Q: The target is a nucleotidyltransferase domain-containing protein from Bacteroidota: MLDLHPDHRAEVRRILAERVPGAKAWAFGSRAKGTARRFSDLDLAIDAGSELDLATLADLRHAFQESDLPMSVDLLDLRAVRPPFRRRVQQEQVPI

The starting nanobody, numbered sequentially, is: QVQLVETGGGLVQAGGSLRLSCAASGNIKDIYQMGWFRQAPGKQRELVAAIRKDGSTKYADSVKGRFTISRDNTKGSVYLQMNSLKPEDTAVYYCAALALDPYGGPKQYWGRGTQVTVSS

A: All structures and outcomes here come from comparing computer predictions of the interface, and none is measured.

Q: The first step is Y32L and Q33E in CDR1, with G105F in CDR3. Y32 touches target E51 and A80, Q33 meets target D53 and L54, and G105 grazes target L76, V81 and F85. Does this tend to improve or spoil binding?

A: It tends to improve predicted binding, and becomes the template for further swaps. L32 has no steady contact, E33 keeps a hydrogen bond to target L54's backbone, and binder A96 gains contact with that leucine. F105 packs against the hydrophobic trio that glycine only grazed, a plausible gain, though no swap is isolated.

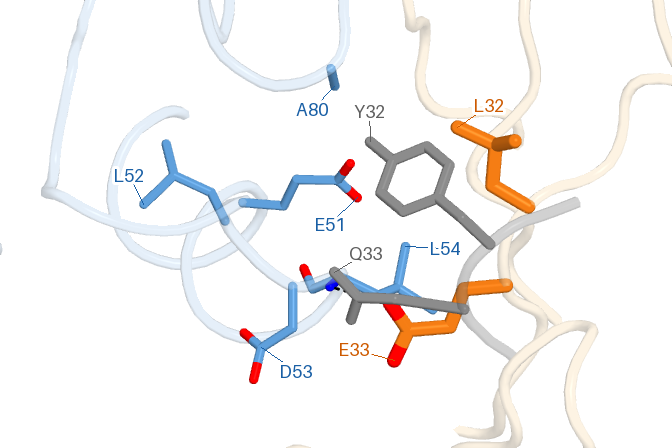
Q33E and Y32L near target E51, D53, L54 and A80, with old side chains gray, new ones orange and target residues blue. Each close-up shows one of several predicted models, with close polar atoms joined by dashes; the text counts only contacts that most of the models share.

Q: What's the verdict on M34V, A96L and Y103F? A96 rests on target L54, which M34 brushes, and Y103 skims target F85.

A: Unfavorable: much weaker predicted binding, with no reliable pose. Leucine at 96 may crowd target L54, but any of the three could be responsible.

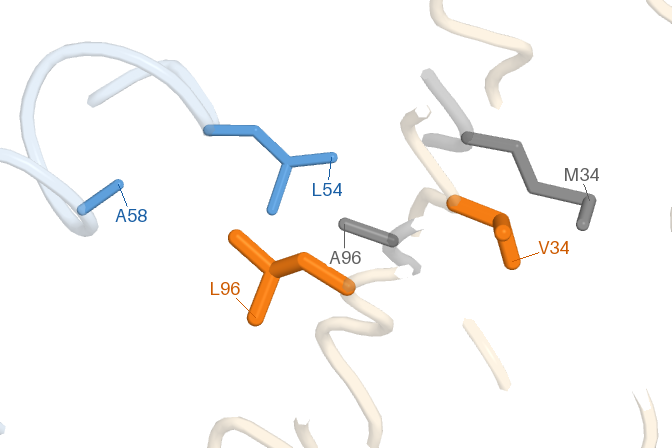
A96L and M34V near target L54 and A58.

Q: Next come G35D and Q108L. G35 grazes target L54, while Q108 in CDR3 hydrogen-bonds to its backbone and touches target L54, L57 and A58. True or false: this variant binds less tightly than the template.

A: True, far less tightly in the prediction, which cannot place it confidently. Burying aspartate beside a leucine could be costly, though Q108L may also contribute.

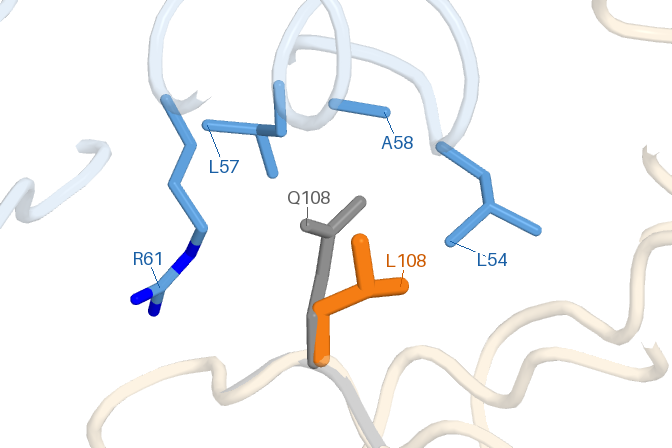
Q108L overlaid on the template's pose, near target L54, L57, A58 and R61.

Q: Could L98V with Q108Y give a tighter hold? Both old CDR3 residues lie against target L54 and L57.

A: No, a looser hold is predicted. V98 reaches only target L54, Y108 touches target L57 and L75, and binder W110 meets target R61. The shorter valine and position 108's departure from target L54 may both weaken the packing.

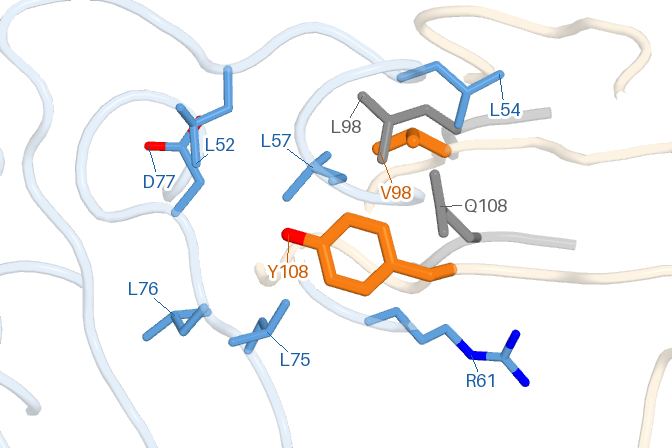
Q108Y and L98V near target L54, L57, R61 and L75.

Q: I only have budget for variants that improve binding. Does A96M with F105M qualify? A96 touches target L54, and F105 covers target L76, V81 and F85.

A: It doesn't; predicted binding drops sharply, and no dependable pose emerges. A larger residue at 96 again suggests crowding, but this step cannot separate the swaps.

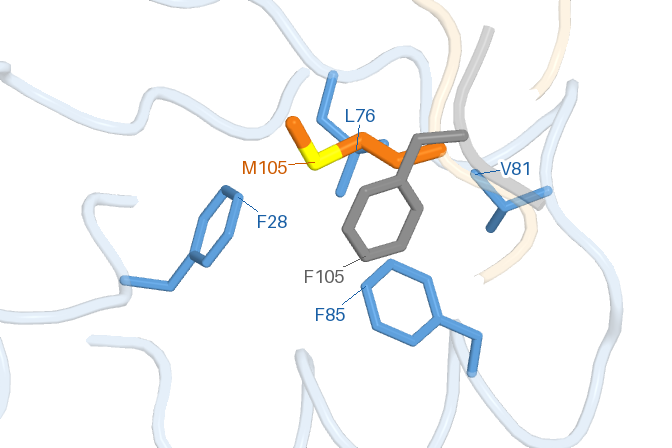
F105M near target F28, L76, V81 and F85.

Q: Does Q108V alone tend to help or hurt? It removes the glutamine that hydrogen-bonds to target L54 and also touches target L57 and A58.

A: It tends to help predicted binding, and becomes the template. V108 packs against target L54 and L57. A compact nonpolar side chain probably suits these leucines well enough to outweigh the lost hydrogen bond.

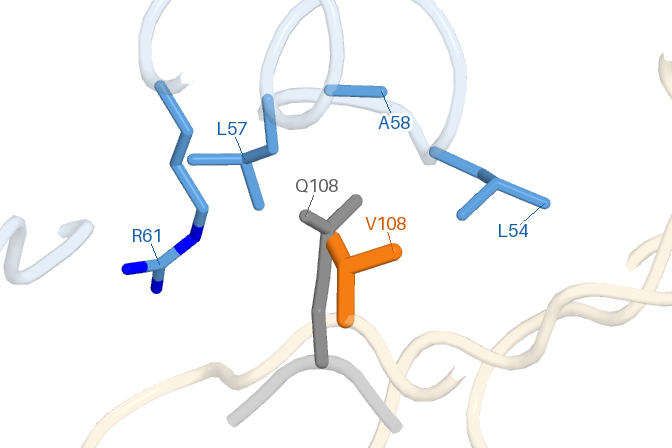
Q108V near target L54, L57, A58 and R61.

Q: What's the verdict on A96I with P106V? A96 sits against target L54. P106 in CDR3 touches target L57 and L76, and its backbone hydrogen-bonds to target R61.

A: Unfavorable: computed binding is far weaker, and the pose is uncertain. Three different enlargements at 96 have now fared badly, which suggests little room there, although each came with other swaps.

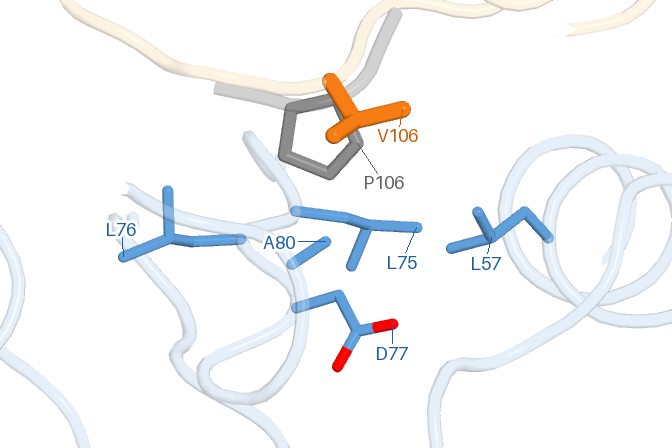
P106V near target L57, L75 and L76.

Q: Y103R with P106A replaces that same proline and the tyrosine skimming target F85. True or false: this binds less tightly than the template.

A: False; it is predicted to bind far more tightly, and is the new template. A106 keeps target L57 and forms a backbone-to-backbone hydrogen bond with target L75. Binder F105 leaves target F85 and gains D43, D74 and L75, while R103 only brushes target D43 and F85. Alanine has the backbone NH that proline lacks, which may let the loop pair with the target's strand, though the swaps share the credit.

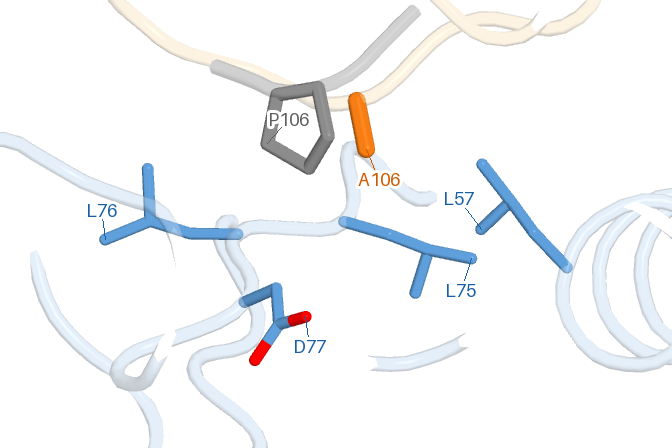
P106A near target L57, L75, L76 and D77.

Q: Could E33Y tighten the hold? E33 lies against target D53 and L54, hydrogen-bonding to the latter's backbone.

A: No, the modelled hold is much looser. Y33 still touches target L54 but loses the hydrogen bond and D53. Binder A96 and L98 lose target L54 and D53 respectively, while V108 gains target R61. The bulky ring probably unsettles this whole patch.

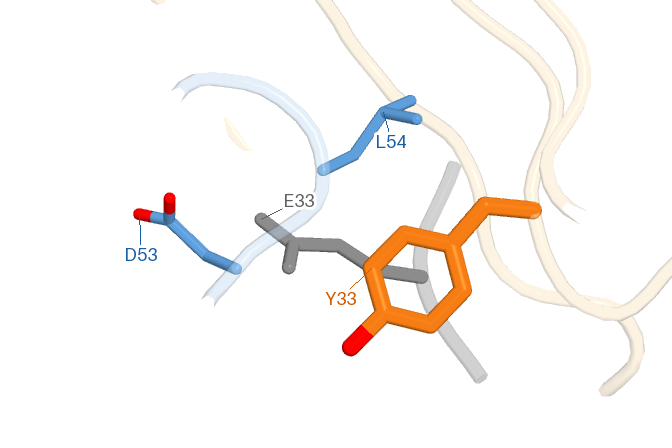
E33Y near target D53 and L54.

Q: Does L98M with G104L earn a place in my budget? L98 touches target D53, L54 and L57, while G104 in CDR3 hardly reaches target L76, V81 and F85.

A: It does; predicted binding goes up, and both swaps join the template. M98 keeps its partners and adds target L52, and L104 settles against target V81 and F85. Either or both may help by covering more hydrophobic surface.

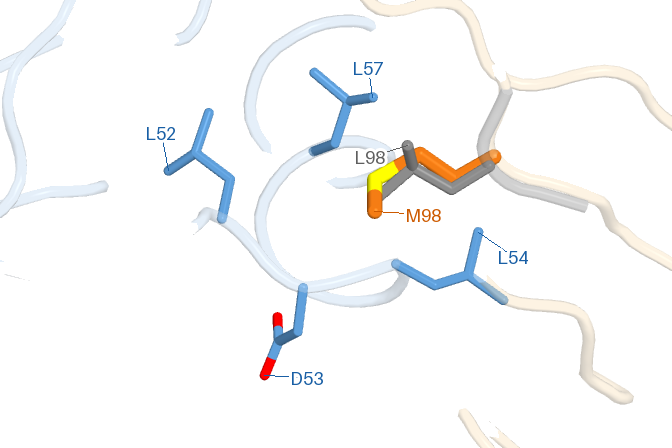
L98M near target L52, D53, L54 and L57.

Q: Does F105Q with K107R tend to improve or spoil binding? F105 contacts target F28, D43, D74, L75 and L76. K107 forms a salt bridge with target D74 but lies near the likewise positive target R61.

A: It tends to spoil predicted binding. Q105 keeps only target D74 and L75, and R107 loses the salt bridge while staying near target R61. These losses seem to outweigh new hydrogen bonds from Q105 to target L75's backbone and between binder A106's backbone and target R61.

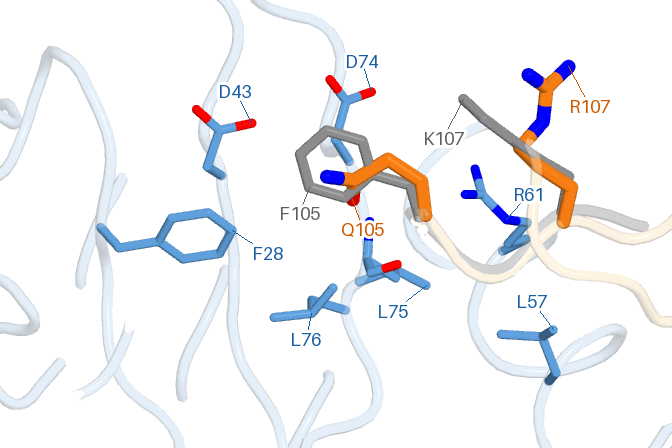
F105Q and K107R near target F28, R61, D74 and L75.

Q: What's the verdict on F105M alone, replacing the ring at that same site?

A: Indifferent: no real predicted change, so the template keeps F105. M105 reaches the same target residues, and binder R103 gains a salt bridge with target D74. Hydrophobic reach seems to matter more than aromaticity. This also casts suspicion on A96M in the earlier pairing, although the template differed then.

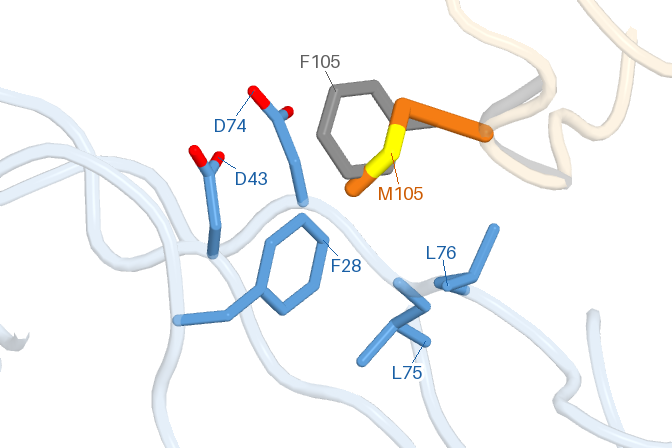
F105M near target F28, D43, D74, L75 and L76.

Q: V108R replaces the valine now resting on target L54, L57 and A58. True or false: it binds less tightly than the template.

A: True, much less tightly by prediction, with no trustworthy pose. A long, positive side chain probably fits poorly on this nonpolar patch, especially with target R61 nearby.

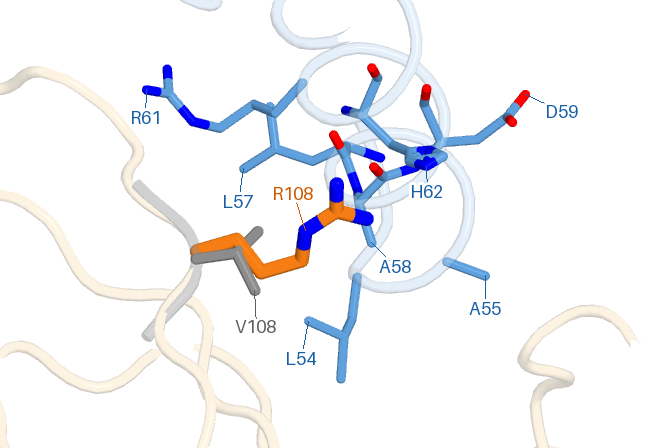
V108R overlaid on the template's pose, near target L54, L57, A58 and R61.

Q: Could A97P, L104I and A106Y give a tighter hold? A97 grazes target L54, L104 touches target V81 and F85, and A106 meets target L57 and the L75 backbone.

A: No, a far looser hold is expected, and the binder finds no clear placement. Proline might distort the base of CDR3, or tyrosine might not fit at 106, but the cause is unresolved.

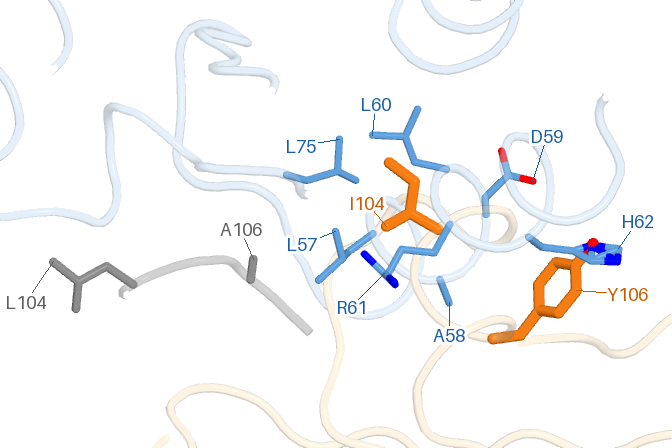
L104I and A106Y overlaid on the template's pose, with target L57, R61 and L75.

Q: Does G35D with A106V qualify for my budget? It replaces the glycine brushing target L54 and that same alanine by target L57 and L75.

A: It doesn't; computed binding falls steeply, leaving no convincing pose. Aspartate at 35 and valine at 106 have each appeared in an earlier large loss, never alone. A buried charge and a branched side chain hindering backbone pairing are both plausible causes.

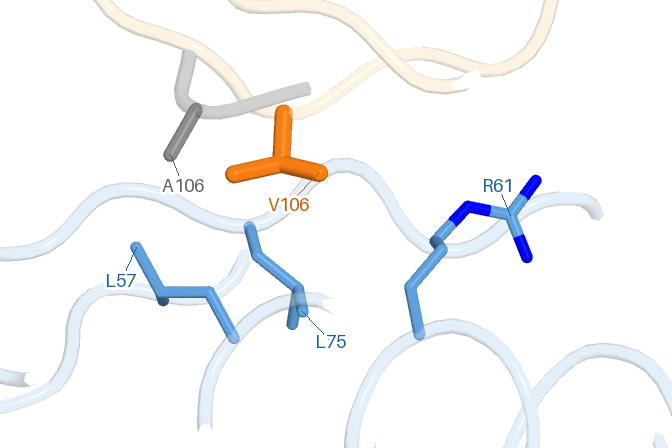
A106V near target L57, R61 and L75.

Q: Is L100P with F105V likely to improve or spoil binding? L100 only skims target A80, while F105 spans target F28, D43 and D74 through L76.

A: It spoils predicted binding. P100 has no steady partner, and V105 retains only target D74, whose salt bridge passes from binder K107 to R103. Valine looks too short for this site, though proline may also alter the loop.

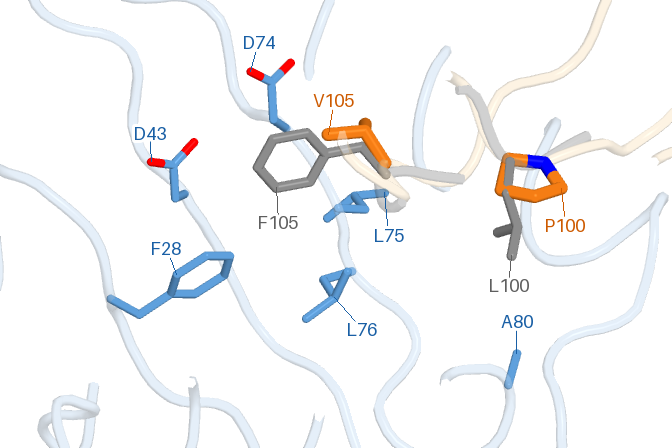
F105V and L100P near target F28, D74, L76 and A80.

Q: What's the verdict on A97Y with K107L? A97 scarcely meets target L54, and K107 pairs with target D74 close to target R61.

A: Indifferent: predicted binding is about equal, and the template stays. Y97 and L107 make only glancing contact. The salt bridges to target D74 and, from binder R103, to D43 disappear, as does binder F37's contact with target A58. Less repulsion from target R61, which now hydrogen-bonds to binder A106's backbone, may compensate.

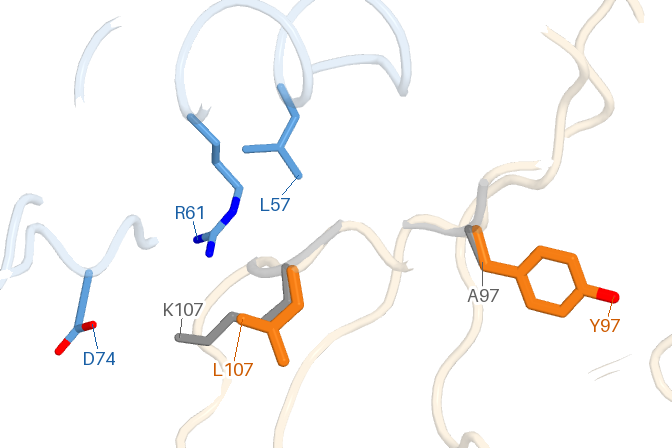
K107L and A97Y near target L57, R61 and D74.

Q: Which design is best overall?

A: The template carrying Y32L, Q33E, L98M, Y103R, G104L, G105F, P106A and Q108V. It has a confidently modelled interface and is predicted to bind far better than the start: QVQLVETGGGLVQAGGSLRLSCAASGNIKDILEMGWFRQAPGKQRELVAAIRKDGSTKYADSVKGRFTISRDNTKGSVYLQMNSLKPEDTAVYYCAAMALDPRLFAKVYWGRGTQVTVSS

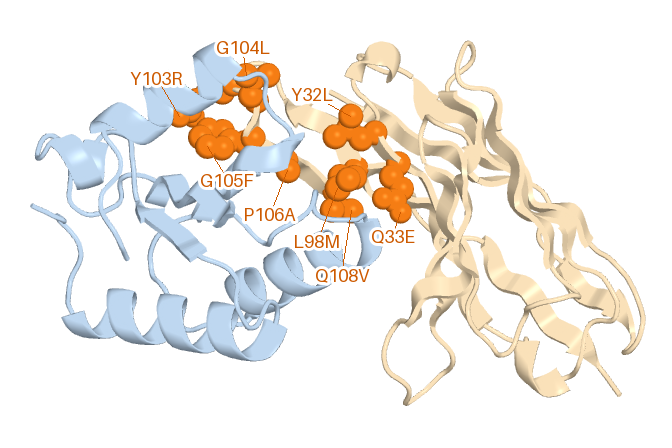
The whole complex, with the target pale blue, the binder pale orange and side chains that differ from the start as orange spheres.

Q: What does this target want from a binder?

A: The predictions favor nonpolar cover for the target helix bearing L54, L57 and A58. CDR3 supplies it through a small A96, a long M98 and a compact V108, helped by framework F37, L47 and W110. At the edge, binder E33 hydrogen-bonds to target L54's backbone, and binder K58 pairs with target D53.

Along the target's D74 to L76 strand, they favor a large hydrophobic residue at binder 105, phenylalanine or methionine, and alanine at 106 for backbone pairing. Binder L104 covers target V81 and F85. Binder R103 and K107 form salt bridges with target D43 and D74, though these appear dispensable.

They disfavor tyrosine at binder 33 and arginine at 108 most clearly. On evidence from combined swaps only, they also argue against enlarging 96, aspartate at 35, valine at 98, valine or tyrosine at 106, and short or polar side chains at 105.